# Designing a minibinder for a HicB-like antitoxin

The target is a HicB-like antitoxin of toxin-antitoxin system domain-containing protein from Alphaproteobacteria.

Target sequence: MAYYTAILHRGGDDSIGVSFPDLPGCIAQGDSVDAALVSAEDAATFHVEGLIEAGEAVPVARSLDALRADPEFFDDFAGNIAVVLVPLTIPSRSVRVNLTFDENLLAAIDRAAERTGASRSGFLADAARAKLTAA

Starting minibinder, 75 residues: SMQEKLDYVVEEGLKFFREEGDMSSAKRLQYIRDNISDPDYLFHGLKKFFKASFKKIKESPKLRKLKRLVDRILN

Backbone model:
């Protein structure tokens, strides 16, 4: 769960606009604060999912203090009606990789995976998690 | 009008991203067009969107042409 800063503004038509300093170009609009925040969560989810699908890095959510101190966002904070934190569950996706293994080791891996009903990639992922945790 | 200029830059951006095969950027730009009606929010969002997008793209004549259009309309 990551928390992204969202800045709310009221427009001339009384609609509510939402922008995300750490998700540049992610914007939302609604007829009320509640509607705008629902739209903002949807927009941020769509934005992040798109970055992940493209294999692009998801920007780190900076602290509110860091964002308020950044001159790039002075205008974004000016005249706001609210600043809120929007929670996002950052989705992960499987990435295809090419690896080279000793032929005999790979056969042993495949036999072990079959014994437990796992795929080759599932077995390797579990082994990697175990190794990472044991360090 | 400002709305006409914003519509034009969105269309040119979508054309660029689709021709380059950058469907992720095209989808995000399309989402902005589909969900933002207020021209001031759209202006601000497009400015941020293109600035971030241009940092990621290798220079080319097509990119320079799009950059000049964006500069003229959003700056």
């Amino acid at each position: 769960m990551a928390y992204y800063t969202a800045i709310l503004h009221r427009g001339g038509d009384d609609s509510i606009g939402v922008s995300f300093p750490d998700l540049p170009g992610c914007i939302a609009q609604g007829d009320s604060v509640d509607a705008a925040l629902v739209s903002a969560e949807d927009a941020a989810t769509f934005h992040v999912e798109g970055l992940i699908e493209a294999g692009e890095a998801v920007p780190v959510a900076r602290s509110l203090d860091a964002l308020r101190a950044d001159p790039e966002f002075f205008d974004d904070f000016a005249g706001n009606i609210a600043v809120v934190l929007v929670p996002l569950t950052i989705p992960s996706r499987s990435v295809r990789v090419n690896l080279t293994f000793d032929e005999n080791l790979l056969a042993a891996i495949d036999r072990a995976a079959e014994r437990t009903g796992a795929s080759r990639s599932g077995f390797l992922a579990d082994a990697a998690r175990a190794k990472l945790t044991a360090a | 009008s400002m709305q006409e200029k914003l519509d034009y830059v969105v269309e040119e951006g979508l054309k660029f991203f689709r021709e380059e095969g950058d469907m992720s950027s095209a989808k995000r730009l399309q989402y902005i067009r589909d969900n933002i009606s207020d021209p001031d929010y759209l202006f601000h969002g497009l400015k941020k969107f293109f600035k971030a997008s241009f940092k990621k793209i290798k220079e080319s004549p097509k990119l320079r042409k799009l950059k000049r259009l964006v500069d003229r309309i959003l700056n």

Every structure and outcome here is a computed prediction, and none has been tested by experiment.

## The target's strands and the binder's connecting loop

The first candidate makes the substitution Tyr41Ile in the binder's third helix, and its predicted affinity is higher. The tyrosine hydrogen-bonds to the target's backbone at His9, Gly11, Ser15 and Gly17. Isoleucine gives up those bonds but still rests against the target's Gly11, Ser15, Gly17 and Gln29, while the binder's Asp38 gains contacts with target Gly11 and Gly12. Glycines leave a strand's surface exposed, which may let a nonpolar side chain fit closely without hydrogen bonds. This candidate becomes the baseline.

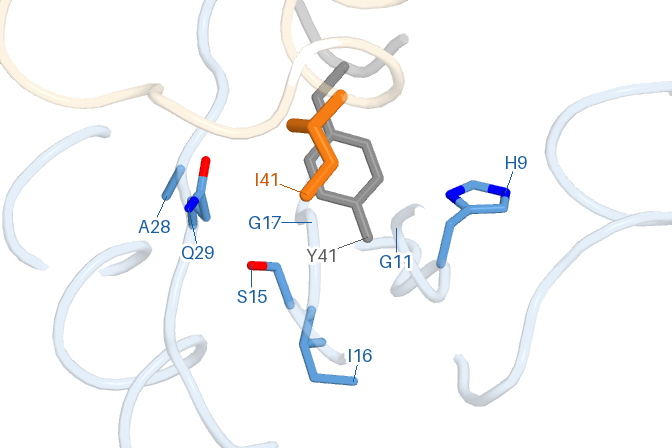
Tyr41Ile near target His9, Gly11, Ser15, Gly17 and Gln29, with the old side chain in gray, the new one in orange and target residues in blue. Dashes in these pictures mark polar contacts in a single prediction; a bond that most other predictions lack is treated as absent in the text.

Pairing Asn35Asp with Lys51Arg is expected to reduce affinity, so the baseline stays. Binder position 35 only grazes the target's Gln29 in either form. Lys51 makes a salt bridge to target Glu72 that arginine does not keep, despite having the same charge. That loss is a plausible cause, though the added negative charge at 35 could also matter.

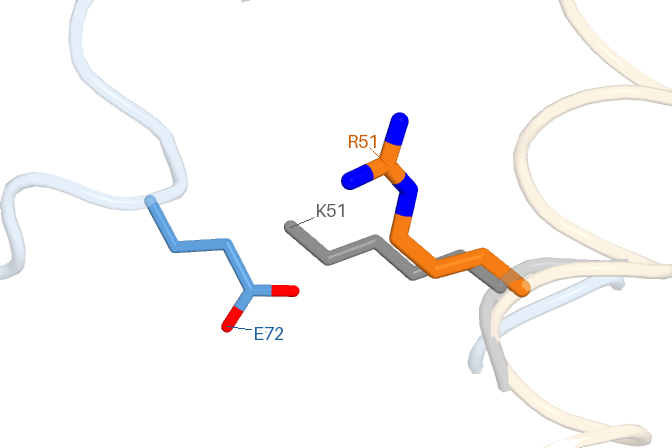
Lys51Arg beside the target's Glu72.

With Ile36Tyr and Lys55Leu, the design comes out far behind in the prediction. Ile36, in the loop between the binder's second and third helices, lies against the target strand formed by Ile27, Ala28 and Gln29. Tyrosine keeps that packing and adds backbone hydrogen bonds, but the binder loses hydrogen bonds to target Asp13 and Glu56, perhaps from shifting to fit the ring. Leu55 also drops a faint contact with target Glu72.

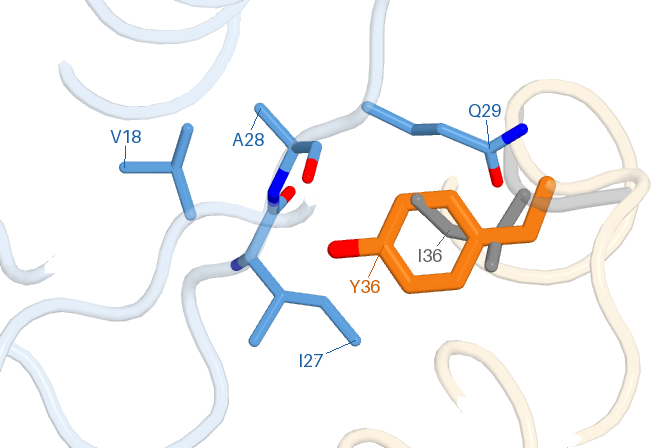
Ile36Tyr with target Val18, Ile27, Ala28 and Gln29.

Ile36Gly plus Asp40Phe makes a much poorer predicted binder. Glycine has no side chain to cover the target's Ile27 to Gln29, and it probably loosens the loop. Phe40 offers nothing in exchange, finding no lasting contact where the aspartate brushes target Gly11 and Gly12.

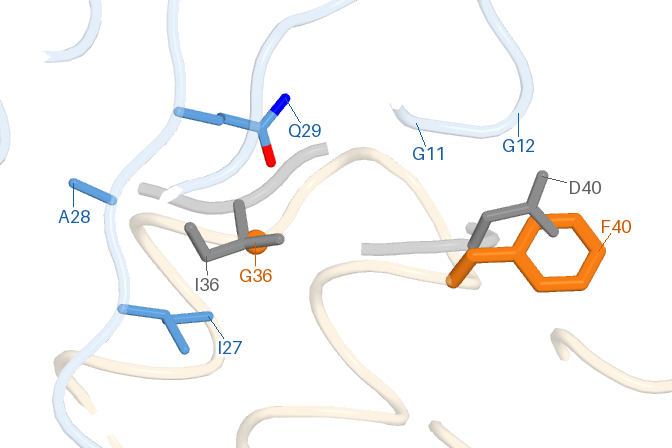
Ile36Gly and Asp40Phe with target Gly11, Gly12 and Ile27 to Gln29.

Asp38Gln and Ala52Asn together leave predicted affinity about where it is, and neither is kept. In the binder's loop, glutamine removes a negative charge near target Asp13, but it also forfeits hydrogen bonds to the target's backbone at Gly12 and Asp13. The two effects may cancel. Binder position 52 sits against target Pro24 either way.

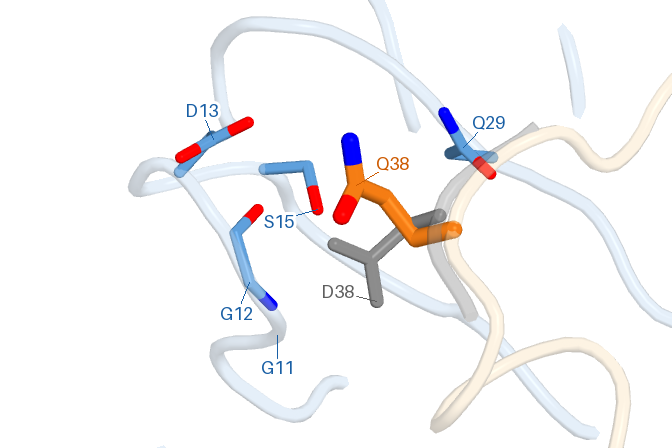
Asp38Gln among target Gly11, Gly12, Asp13, Ser15 and Gln29.

## The binder's helices and the target's acidic residues

Ser25Arg combined with His44Phe is expected to enhance affinity. In the baseline, neither original residue holds a stable contact with the target. Arg25, in the second helix, now forms a salt bridge to target Glu56, which gives up its bonds to the binder's Ser24 and Lys56. Phe44, in the third helix, lays its ring against target Ser19, Ile27 and Asp76. Either the charge pairing or the added packing could be responsible, and both substitutions enter the baseline.

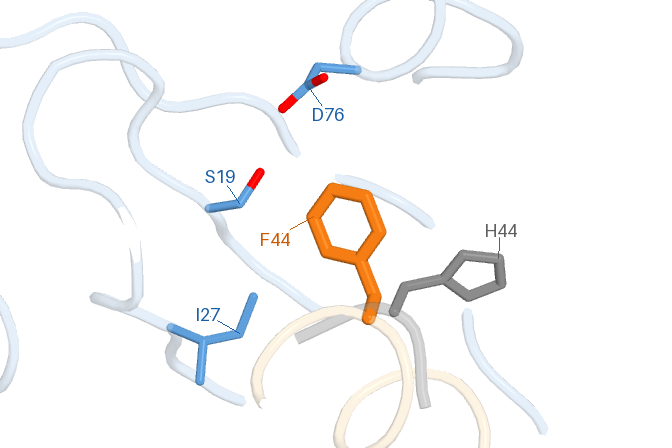
His44Phe with the target's Ser19, Ile27 and Asp76.

The next candidate carries Ser24Thr, Ile36Asn and Ile41Gln, and it comes out behind in the prediction. Thr24 trades a hydrogen bond to the backbone of target Gly50 for packing against Glu53 and Ala54. Asn36 no longer reaches target Gln29. Gln41 finds new backbone hydrogen bonds but stops covering target Gly11, Ser15 and Gln29. Polar amides must shed water to enter an interface, and the new bonds may not repay that cost.

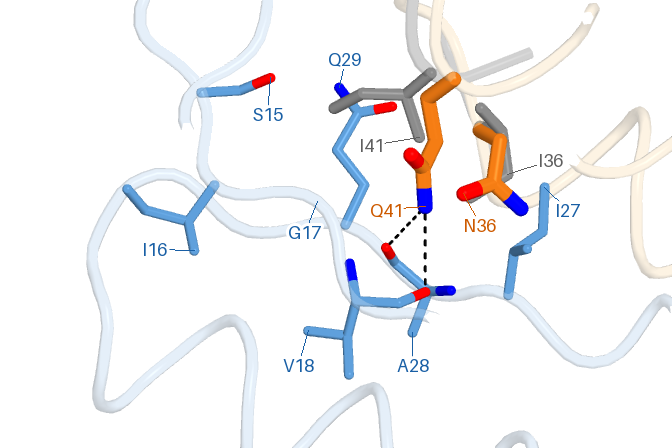
Ile41Gln and Ile36Asn with target Ser15 to Val18 and Ile27 to Gln29.

Predicted affinity is lower with Arg25Lys, Lys27Glu and Tyr31Trp. Lys25 hardly reaches target Glu56, although the binder's Lys56 recovers a salt bridge there. Glu27 places a negative charge beside target Glu53, and Trp31 covers target Ala43 and Phe46 without the tyrosine's hydrogen bond to the Ala43 backbone. A poorer charge match with this acidic stretch is one likely contributor.

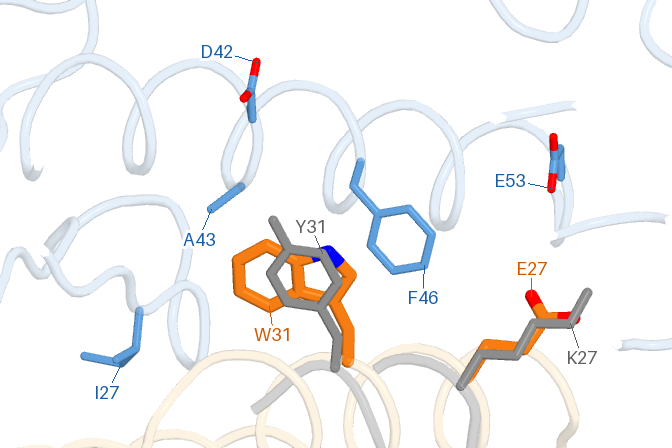
Tyr31Trp and Lys27Glu near target Asp42, Ala43, Phe46 and Glu53.

Lys48Arg, alone, makes little difference to the prediction. Both side chains form a salt bridge from the third helix to target Asp76, suggesting that either positive residue serves. Contacts gained elsewhere bring no clear benefit, and the baseline keeps lysine.

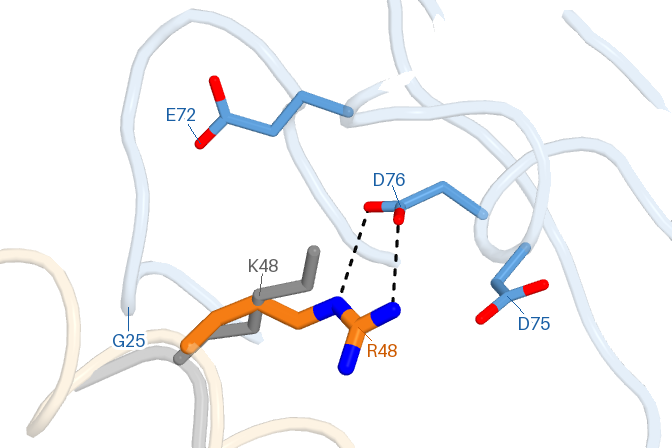
Lys48Arg with target Gly25, Glu72, Asp75 and Asp76.

## Packing around the target's Ile27 and Phe46

Ile36Arg, Phe49Tyr and Lys55Tyr together are expected to hurt badly. Arginine abandons the isoleucine's packing and only skims target Gln29, while the neighboring binder Ser37 loses its backbone hydrogen bond to that residue. Tyr49 still meets target Gly25, and Tyr55 has no lasting partner. A long, charged side chain at 36 may unseat the loop, though the other substitutions could share the blame.

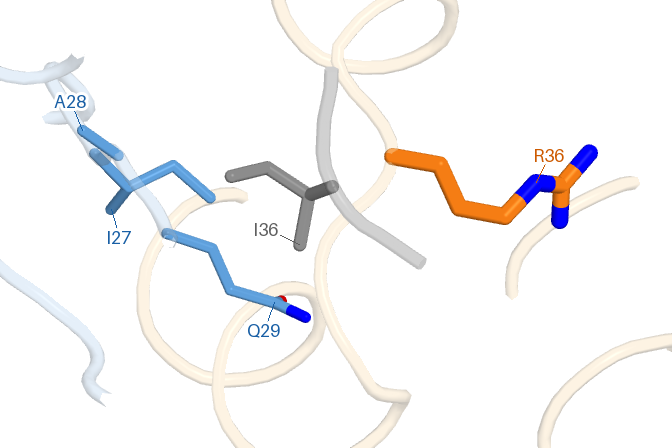
Ile36Arg beside target Ile27, Ala28 and Gln29.

Ile36Val by itself comes out about level in the prediction and is not adopted. Valine loses touch with target Gln29 but still covers Ile27 and Ala28. A compact, branched, nonpolar side chain over that pair appears to be enough.

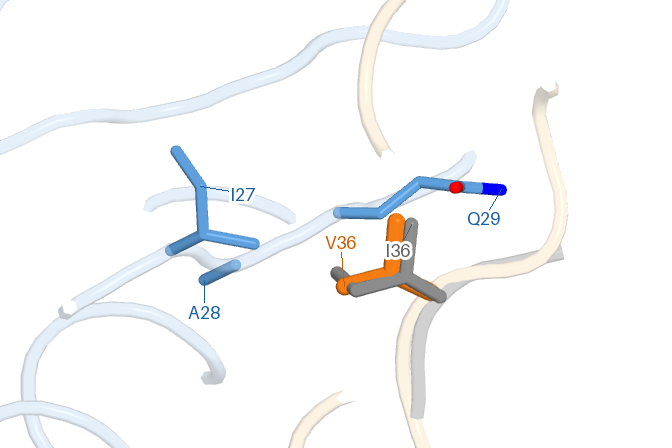
Ile36Val with the target strand from Ile27 to Gln29.

The candidate with Ile41Leu and Phe44Val is a poorer predicted binder. Leucine keeps contact with target Gly11, Gly17 and Gln29 but lets go of Ser15 and Ile27. Valine holds none of the ring's contacts with target Ser19, Ile27 and Asp76, presumably because it is too short. Both substitutions thin out the packing, so either may contribute.

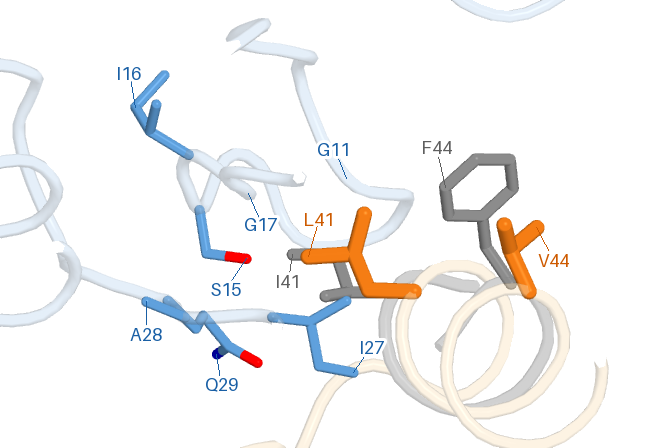
Ile41Leu and Phe44Val near target Gly11, Ser15, Gly17, Ile27 and Gln29.

Combining Tyr31Asn, Phe49Pro and Lys55Asn is expected to reduce affinity sharply. Asn31 still touches target Phe46 but loses both the packing and the hydrogen bond at Ala43, and Asn55 makes no stable contact. Pro49 remains against target Gly25, yet proline cannot donate the backbone hydrogen bond a helix relies on. A distorted third helix could explain why the binder's Phe44 also slips off target Ser19 and Ile27.

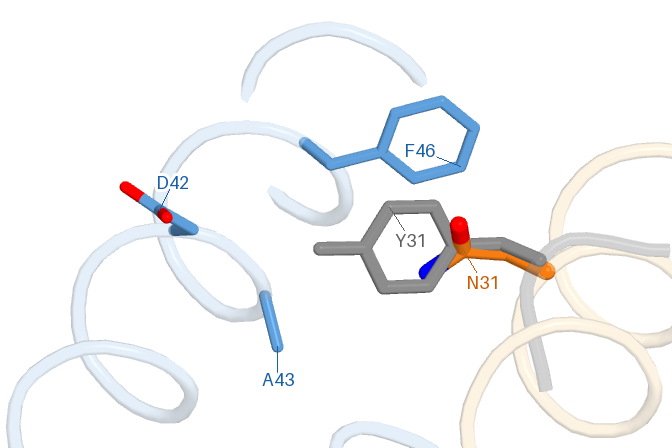
Tyr31Asn with target Asp42, Ala43 and Phe46.

## The glycine-rich strands and the binder's third helix

With Ile32Thr, Asp38Asn and Ile41Phe, the design comes out ahead in the prediction. Thr32 preserves the contact with target Ile27. Asn38 replaces a like-charge encounter with target Asp13 by a hydrogen bond to it, while keeping the backbone bond to Gln29. Phe41 leaves target Ile27 but extends to His9 and Ile16, and its flat ring plausibly suits the exposed surface at Gly11 and Gly17. The individual contributions cannot be separated, and all three join the baseline.

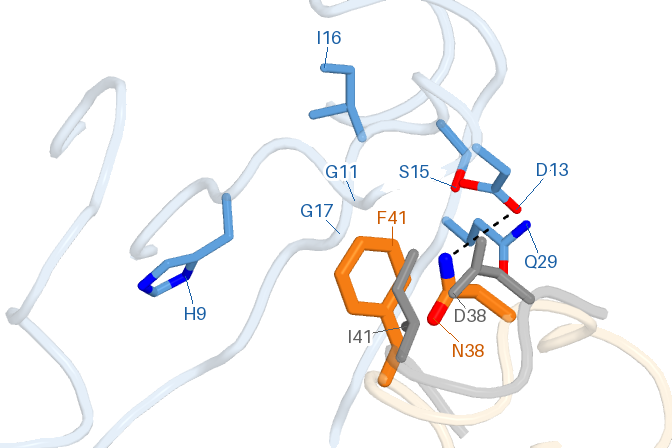
Ile41Phe and Asp38Asn with target His9, Gly11, Asp13, Ser15 to Gly17 and Gln29.

Phe41Tyr and Phe44His restore two starting residues, and predicted affinity is essentially unchanged. Tyr41 covers much the same surface and again hydrogen-bonds to the target's backbone. His44 exchanges packing for a hydrogen bond to target Asp76. The baseline keeps both phenylalanines, but the pair is evidently replaceable. This candidate differs from the start only by Arg25, Thr32 and Asn38, which suggests that those three together can deliver much of the predicted gain.

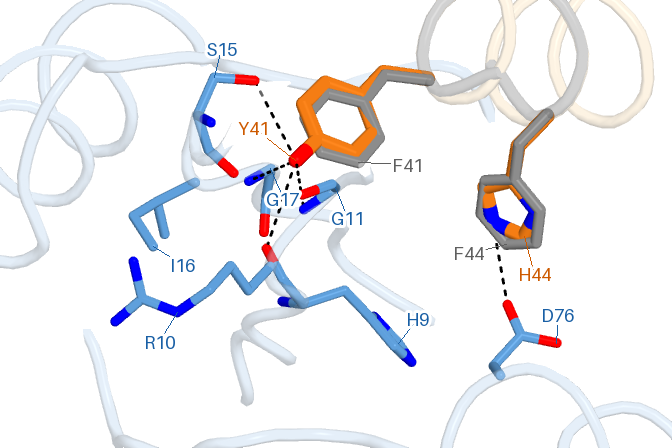
Phe41Tyr and Phe44His with target His9 to Gly11, Ser15 to Gly17 and Asp76.

Ser37His, Gly45Asn and Lys48His as a set are expected to hurt, and they are not kept. His37 retains the backbone bond to target Gln29 but loses the serine's side-chain bond. His48 adds packing but turns the salt bridge with target Asp76 into a hydrogen bond. Asn45 gains contacts with target Gly25 and Ile27, while the binder's Phe44 loses target Ser19, possibly through crowding. The new contacts seem not to make up for the ones displaced.

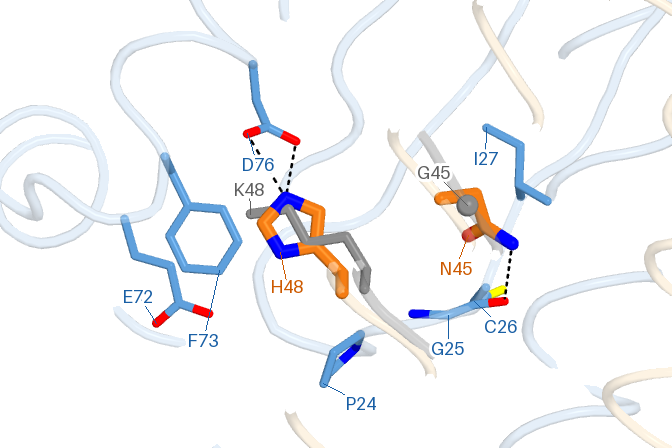
Lys48His and Gly45Asn near target Pro24, Gly25, Ile27, Phe73 and Asp76.

## The whole interface

The best design carries Ser25Arg, Ile32Thr, Asp38Asn, Tyr41Phe and His44Phe relative to the start. It is a far better predicted binder than the starting design, and its interface is modelled with confidence.

Final sequence: SMQEKLDYVVEEGLKFFREEGDMSRAKRLQYTRDNISNPDFLFFGLKKFFKASFKKIKESPKLRKLKRLVDRILN

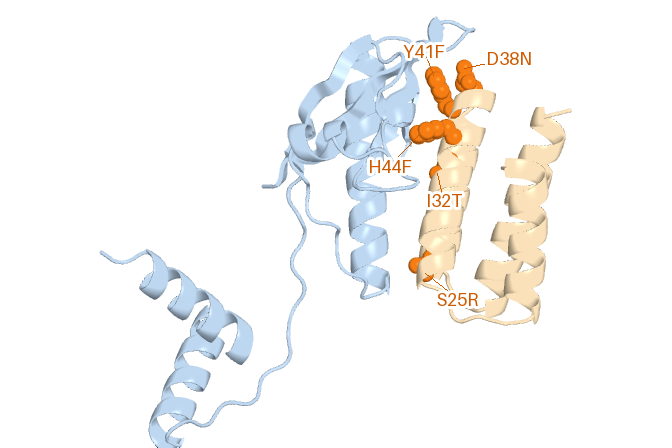
The final complex, with the target in pale blue, the binder in pale orange and side chains that differ from the start as orange spheres.

The predictions favor a binder that lies closely over this target's strands. Binder position 36 does best with isoleucine or valine against target Ile27 and Ala28. Beside it, the binder's Ser37 and Asn38 supply hydrogen bonds to target Gln29 and Asp13. Position 41 needs to cover the target's glycine-rich surface, which phenylalanine, tyrosine or isoleucine can do, with the preference apparently depending on the surrounding residues. Position 44 suits a ring that reaches target Asp76, and the binder's Tyr31 covers target Ala43 and Phe46.

Around that center, the predictions favor positive side chains facing the target's acids: Arg25 for Glu56, Lys27 for Glu53, and lysine or arginine at 48 for Asp76. Lys51, near target Glu72, also looks worth keeping.

The warnings are less certain, because they come from combined substitutions. The predictions disfavor candidates with glycine or a bulky, polar or charged residue at binder position 36, an acid facing target Glu53, small side chains at 31 or 44, or proline within the third helix. They also give no reason to trade established packing or a salt bridge for extra hydrogen bonds.